Side-chain swaps in a minibinder against a NusG-like domain

The target is a NusG-like N-terminal domain-containing protein from Bacteroidaceae.

Target sequence: MEEIHWYALYVRMHHEKKTAEQFKALGVEHFLPVQEVVRQWSDRKKKMTVVVIPMLIFVHVTEKRRIELLKQIPSLSGTLMDRCTQRPAIIRQEEMERFMFMLDYSEESIHFSNESMKPGEDVIVIKGPLNGLVGQLVTLNGKTQITVRLEQLGYATVEMPVGFVQKLSANGK

Starting binder sequence: EEPLRIFNFELNGFPFSVLARNVDDAFRKLHERFGMKYTRDGNTAIFDYGEQGTYTLSLILLEEVKQ

Predicted complex (target, then binder):
């Protein structure tokens, strides 16, 4: 069966960006979690691309293709495994799409955590660069955050003003 | 001679697990498999990504391999 799934692959340290370029050259659908940040350096600002999750890259491929890539690309060190099934972890499409959207459009630094969180309210962002993002609204350290869960991996969070979100009604739409 | 165990680490919340016989073996395998270059302090390691800053790997949980 040739089902296509999102997998998380481990990458050797400092090879994340090069591996992403190799995937692009091979026509492999992938996602390297990066953010462009501006840092004050002396009296000038420096724009840089930072890797949000070190030593990890996501691919959207068949199981057969995943195995082929692991053999073909020396910088790949393995596959993230599902603890319960002991098989390759499969990331849900909706979660992956929300995570990619968050990284593509956020102007704020995104934090990743595997800590347990109490369930927050389901919300949709209605204002700002993340307009349209669906996630959960939580309060961490006195600051309001919107979170996107990646099952098996953890939570991506970013600070979000309360006035920028609206409750998402699951019942009746 | 020591039995294999599952060494569960976190790197800034992201899971890294290896099969190893002890913590020294686990860190050696992380270095060998992932090219990890770090400064180790006990059950933690600090990775220098230059201008991106530093990342911390911590051993969180040991699990026995089921028979």
């Amino acid at each position: 069966m040739e089902e296509i799934h999102w997998y998380a692959l481990y990458v050797r340290m400092h090879h994340e960006k090069k591996t992403a370029e190799q995937f692009k050259a091979l026509g492999v659908e992938h996602f390297l979690p990066v953010q462009e940040v501006v840092r004050q350096w002396s009296d000038r600002k420096k724009k840089m691309t930072v890797v949000v999750i070190p030593m990890l890259i996501f691919v959207h491929v068949t199981e057969k293709r995943r195995i082929e890539l692991l053999k073909q690309i020396p910088s790949l060190s393995g596959t993230l495994m599902d603890r319960c099934t002991q098989r390759p972890a499969i990331i849900r499409q909706e979660e992956m799409e929300r995570f990619m959207f968050m990284l593509d459009y956020s102007e704020e630094s995104i934090h990743f955590s595997n800590e347990s969180m109490k369930p927050g309210e389901d919300v949709i962002v209605i204002k700002g660069p993340l307009n349209g993002l669906v996630g959960q609204l939580v309060t961490l350290n006195g600051k309001t955050q919107i979170t996107v869960r990646l099952e098996q991996l953890g939570y991506a969070t970013v600070e979000m003003p309360v006035g920028f979100v609206q409750k998402l009604s699951a019942n009746g739409k | 001679e020591e039995p294999l165990r599952i060494f569960n680490f976190e790197l800034n919340g992201f899971p890294f697990s290896v099969l190893a016989r002890n913590v020294d073996d686990a860190f050696r395998k992380l270095h060998e498999r992932f090219g990890m270059k770090y400064t180790r302090d006990g059950n933690t390691a600090i990775f220098d990504y230059g201008e991106q800053g530093t990342y911390t790997l911590s051993l969180i949980l040991l699990e026995e391999v089921k028979q």

Every structure and outcome here is a computed view of the interface, not a laboratory measurement.

1. Q: If the starting binder acquires phenylalanine 34 to isoleucine and leucine 61 to phenylalanine, which way does binding move?
A: Downward, the prediction says. The binder's helix residue Phe34 rests against target Tyr10 and Ser77 and shares a backbone hydrogen bond with target Met13, while its loop residue Leu61 only grazes target Arg83. The candidate has no reliable placement. Losing the ring at 34 is a plausible cause, but neither swap is tested alone. The start remains the parent, the design on which the next candidate is built.

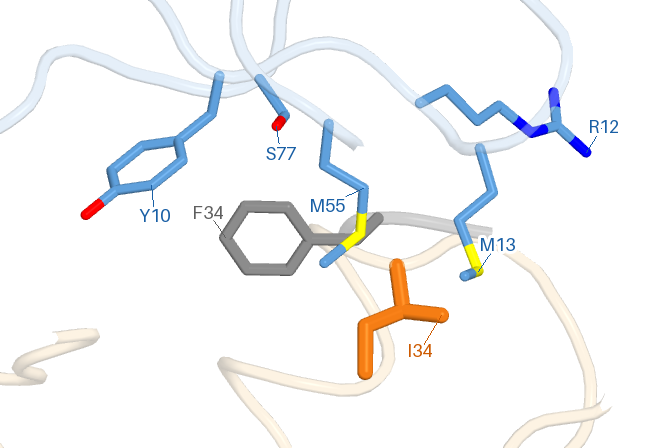
Phenylalanine 34 to isoleucine, with the old side chain gray, the new one orange, and target Tyr10, Met13 and Ser77 among the blue residues. Dashes in these pictures mark polar contacts in a single prediction; a bond that most other predictions lack is treated as absent in the text.

2. Q: Can I order arginine 33 to histidine without worrying about losing binding?
A: No, predicted binding drops. The parent's Arg33, in the helix, makes backbone hydrogen bonds to target Arg12 and Ser77. With histidine, the docking becomes uncertain. Backbone bonds alone do not explain this, though a shorter, mostly neutral side chain may suit the site poorly.

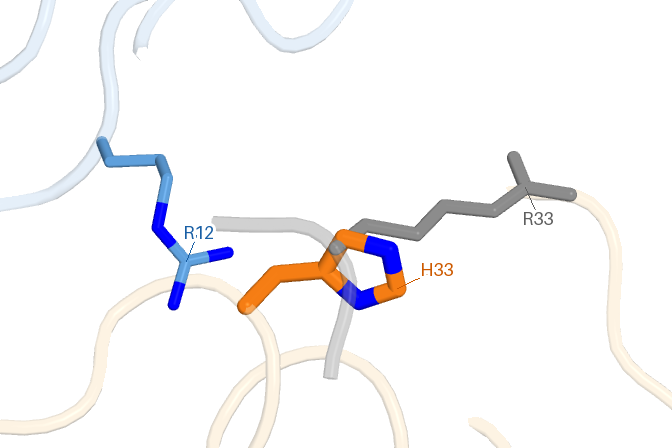
Arginine 33 to histidine, laid onto the parent's pose beside target Arg12.

3. Q: Will the target be bound less tightly after lysine 37 to phenylalanine?
A: Yes, less tightly, as modelled. The binder's loop residue Lys37 just brushes target Met13, yet the candidate finds no convincing fit. This marginal position may prefer a flexible, charged side chain to a ring.

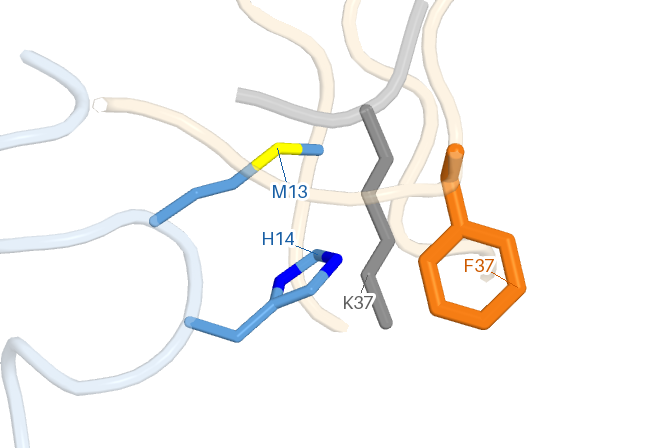
Lysine 37 to phenylalanine, overlaid on the parent's pose near target Met13 and His14.

4. Q: If we swap phenylalanine 14 to leucine, does binding suffer?
A: No, it is predicted to improve. On the binder's second strand, Phe14 lies against target Ile53, Leu56, Phe112 and Leu153. Leucine keeps target Leu56 and trades the rest for Tyr10 and Met55. Elsewhere, binder Phe34 gains contact with target Met55 as binder Phe47 loses it, and binder Leu11 eases off target Pro54. The smaller side chain may let the strand settle more comfortably. This candidate becomes the parent.

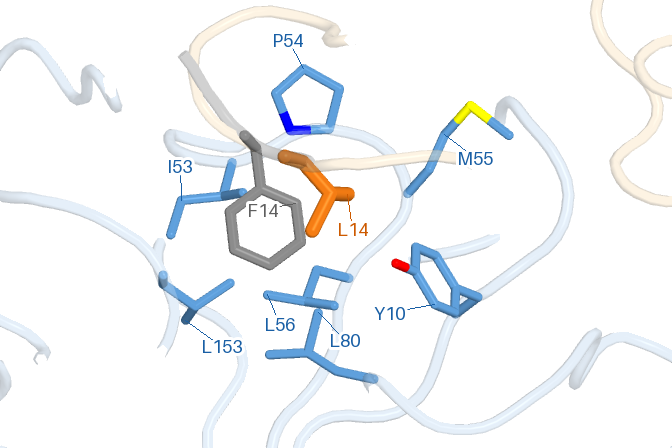
Phenylalanine 14 to leucine among target Tyr10, Ile53, Met55, Leu56 and Leu153.

5. Q: Does glutamate 51 to lysine leave affinity intact?
A: Yes, computed affinity is about the same. The binder's loop residue Glu51 forms a salt bridge with target Lys46 and a backbone hydrogen bond to target Arg39, and leans on target Trp41 and Met48. Lysine keeps only the packing, suggesting that the polar links add little. The parent keeps glutamate.

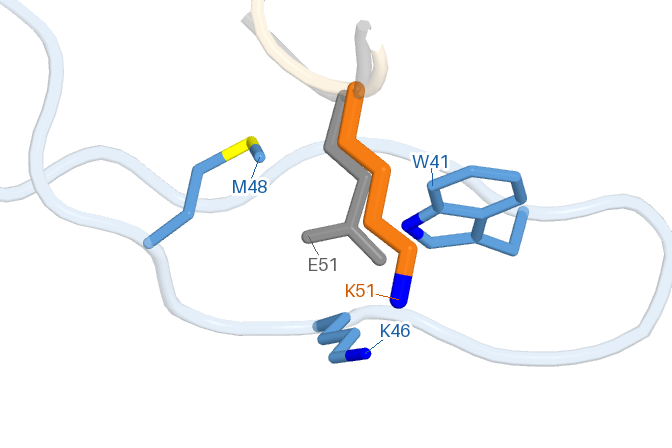
Glutamate 51 to lysine beside target Trp41, Lys46 and Met48.

6. Q: How does phenylalanine 47 to tryptophan change engagement with the target?
A: It greatly weakens predicted engagement. Phe47, on the binder's fourth strand, presses against target Met13. With tryptophan, no dependable complex emerges, perhaps because the double ring is too large for the space.

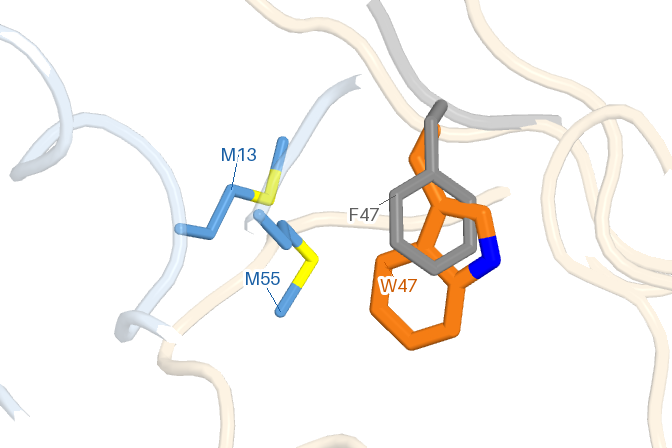
Phenylalanine 47 to tryptophan, laid onto the parent's pose by target Met13 and Met55.

7. Q: Suppose the parent acquires methionine 36 to tryptophan: which way does binding move?
A: Sharply downward, by prediction. The binder's loop residue Met36 nestles against target Met55, whereas the candidate cannot be placed with confidence. A bulky, rigid ring probably cannot fit where the slender methionine does.

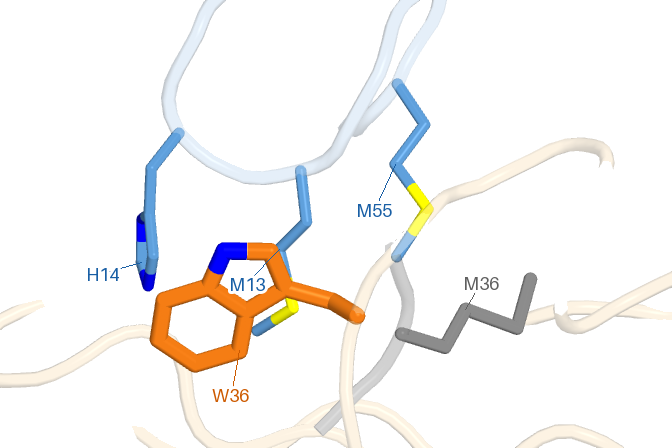
Methionine 36 to tryptophan near target Met13, His14 and Met55.

8. Q: Can I order leucine 11 to methionine without fear of losing binding?
A: Yes, binding is expected to improve. At this position on the binder's first strand, both side chains only skim target Pro54 and Met55, so the contacts do not explain the gain. Met11 is carried forward in the new parent.

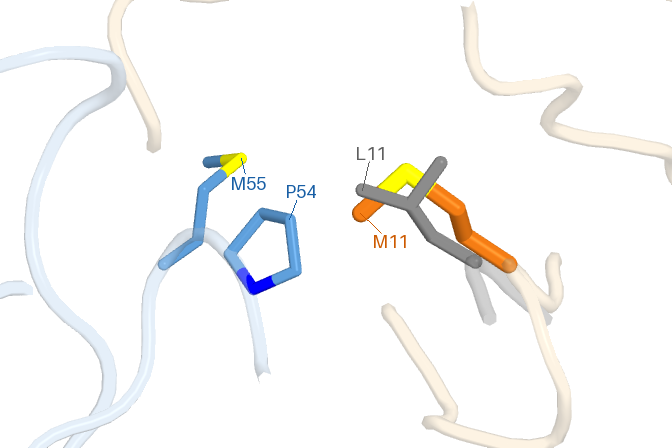
Leucine 11 to methionine beside target Pro54 and Met55.

9. Q: Will the target be held less tightly after tyrosine 49 to phenylalanine?
A: Yes, far less tightly in the prediction. Tyr49, on the binder's fourth strand, sits against target Met13, His14 and Pro54 and hydrogen bonds to target Glu16. Phenylalanine lacks only the hydroxyl, yet the binder's position becomes uncertain. That points to the bond with the target's carboxylate as an important anchor.

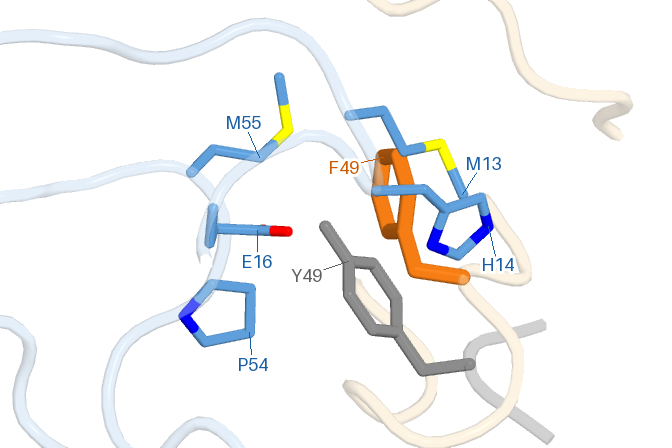
Tyrosine 49 to phenylalanine, overlaid on the parent's pose with target Met13, His14, Glu16 and Pro54.

10. Q: If we swap glutamine 52 to aspartate, does binding suffer?
A: Yes, modelled binding suffers badly. Gln52, on the binder's fifth strand, lies along target Val50 and hydrogen bonds to the backbone of target Val51. The candidate has no trustworthy docking. Aspartate is shorter, charged and lacks the amide's hydrogen bond donor, so it probably cannot reproduce those contacts.

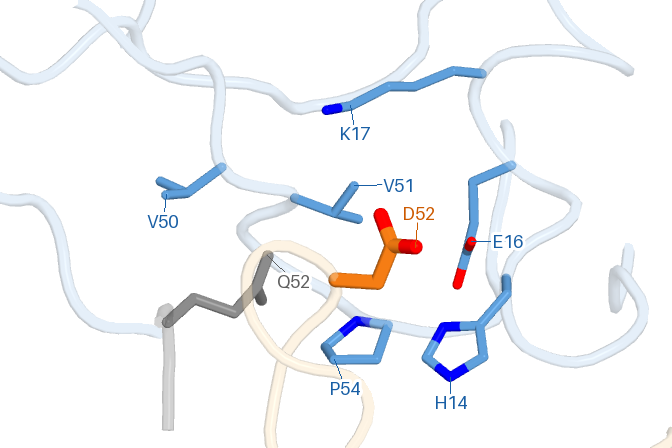
Glutamine 52 to aspartate, laid onto the parent's pose near target Glu16, Val50 and Val51.

11. Q: Does lysine 37 to tyrosine leave affinity intact?
A: No, predicted affinity falls steeply. Binder Lys37 has only a glancing contact with target Met13, and tyrosine, like phenylalanine before it, leaves the complex poorly defined. Aromatic rings seem unwelcome in this loop position, though so slight a contact does not explain the size of the loss.

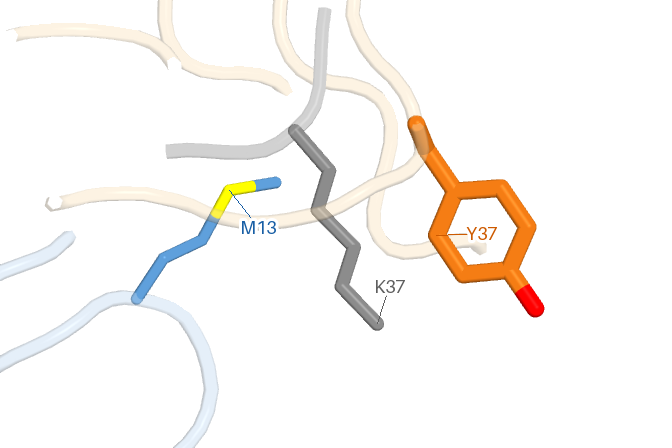
Lysine 37 to tyrosine, overlaid on the parent's pose beside target Met13.

12. Q: How do arginine 33 to lysine and methionine 36 to leucine together change engagement?
A: They strengthen it, as computed. Binder Lys33 keeps the positive charge and hydrogen bonds to target Arg12 and Ser77, now reaching both through its backbone. Binder Leu36 takes over the packing against target Met55, while binder Phe34 loses its contact with that residue. These conservative swaps may refine the fit, but neither can be credited alone. Both pass into the new parent.

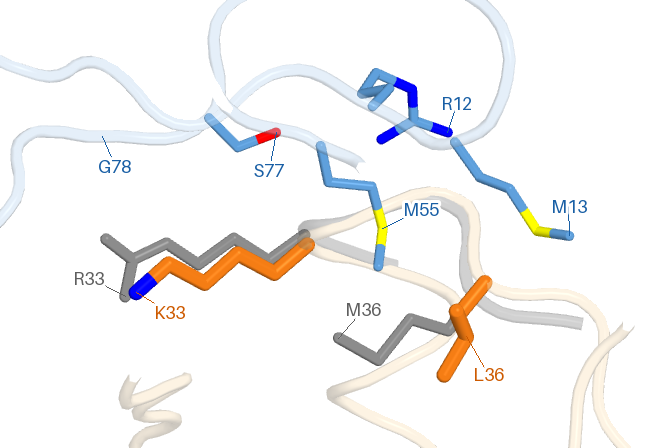
Arginine 33 to lysine and methionine 36 to leucine, with target Arg12, Met55 and Ser77.

13. Q: If the parent acquires leucine 14 to phenylalanine and phenylalanine 34 to tyrosine, where does binding go?
A: Downward, according to the prediction. Binder Leu14 touches target Tyr10 and Leu56, whereas phenylalanine returns to target Ile53, Leu56, Phe112 and Leu153. Binder Tyr34 preserves the packing with target Tyr10 and Ser77 and the backbone bond to target Met13. Undoing the favorable swap at 14 could account for the loss, leaving the tyrosine's effect unknown. The parent stays.

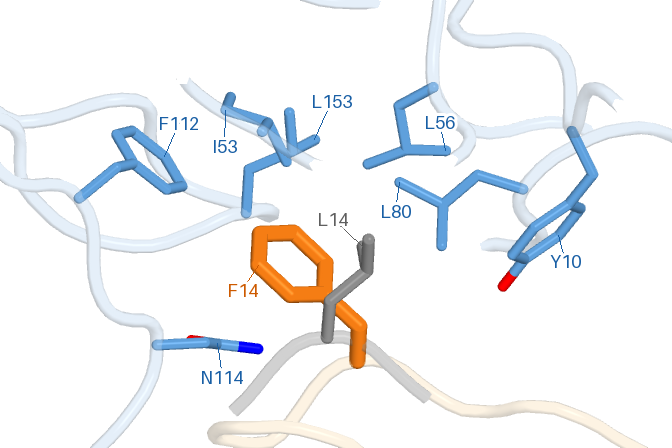
Leucine 14 to phenylalanine among target Tyr10, Ile53, Leu56, Phe112 and Leu153.

14. Q: Can I order methionine 11 to leucine with lysine 33 to glutamate and not lose binding?
A: No, binding is expected to drop. The contacts do not show why: binder position 11 still meets target Pro54, and binder position 33 keeps its backbone bonds to target Arg12 and Ser77. One swap undoes an earlier gain and the other reverses a charge, so either may contribute. Neither is kept.

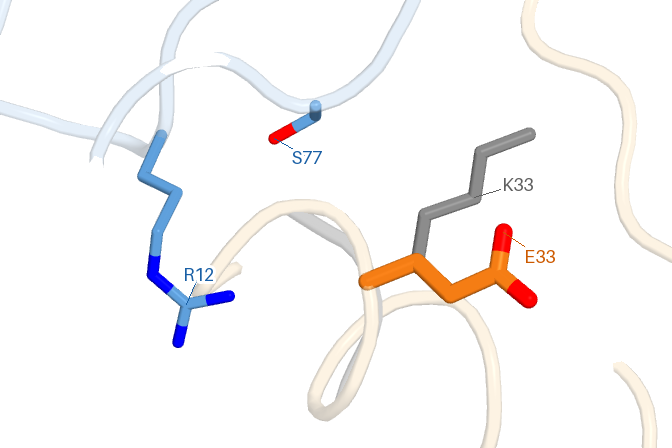
Lysine 33 to glutamate beside target Arg12 and Ser77.

15. Q: Will the target be bound less tightly after lysine 33 to methionine?
A: Yes, much less tightly, as modelled. Binder Lys33 bonds through its backbone to target Arg12 and Ser77, but methionine yields no reliable arrangement. Since the two are similar in length, a charged or polar tip appears to matter, in a way these contacts do not reveal.

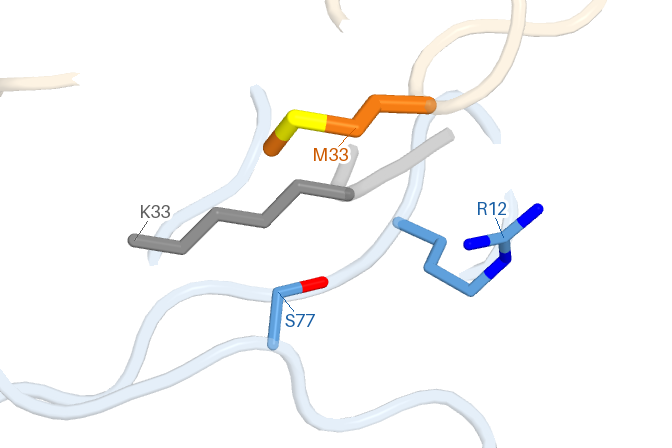
Lysine 33 to methionine, laid onto the parent's pose by target Arg12 and Ser77.

16. Q: If we swap leucine 36 to asparagine, does binding suffer?
A: Yes, predicted binding suffers severely. Binder Leu36 rests on target Met55, and with asparagine the binder has no clear seat. The two side chains are close in size, so the likely trouble is a polar amide facing a hydrophobic partner.

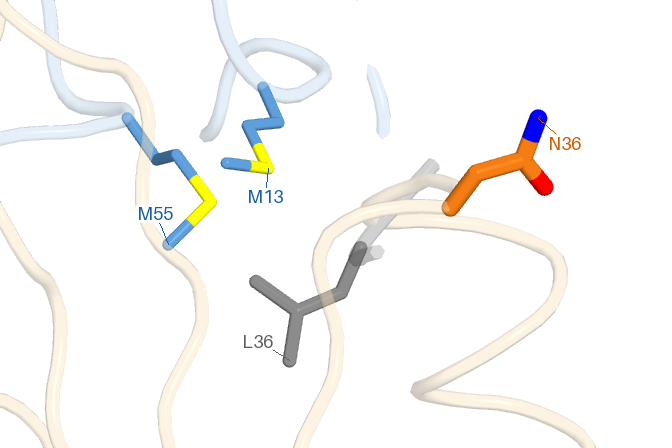
Leucine 36 to asparagine, overlaid on the parent's pose near target Met13 and Met55.

The best design overall is candidate 12, which has a confidently modelled interface and is predicted to bind far better than the start. It carries leucine 11 to methionine, phenylalanine 14 to leucine, arginine 33 to lysine and methionine 36 to leucine.

Final binder sequence: EEPLRIFNFEMNGLPFSVLARNVDDAFRKLHEKFGLKYTRDGNTAIFDYGEQGTYTLSLILLEEVKQ

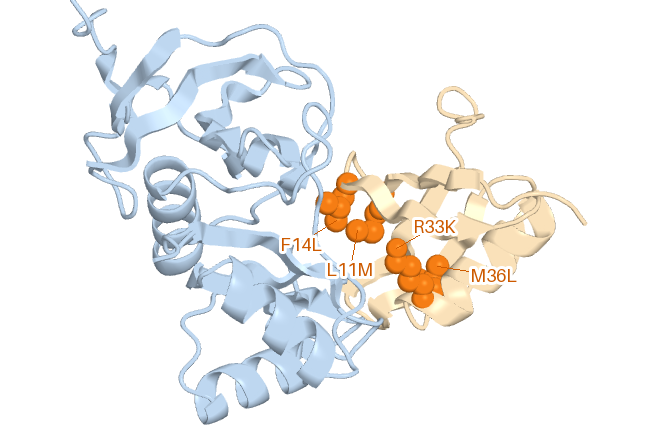
The whole final complex, with the target pale blue, the binder pale orange and side chains that differ from the start as orange spheres.

For this target, the predictions favor carefully sized hydrophobic side chains over its Tyr10, Met13, Pro54, Met55 and Leu56. On the binder, that means methionine over leucine at 11, leucine over phenylalanine at 14, leucine or methionine at 36, and phenylalanine at 47. Binder Phe16 and Phe34 also cover this patch, although neither is varied alone.

Among the binder's polar residues, the predictions favor Tyr49 for its bond to target Glu16, Gln52 for its reach to the backbone of target Val51, and lysine or arginine at 33. Binder position 51 accepts either glutamate or lysine. The choices to avoid are tryptophan at 36 or 47, asparagine at 36, histidine or methionine at 33, phenylalanine or tyrosine at 37, phenylalanine at 49 and aspartate at 52.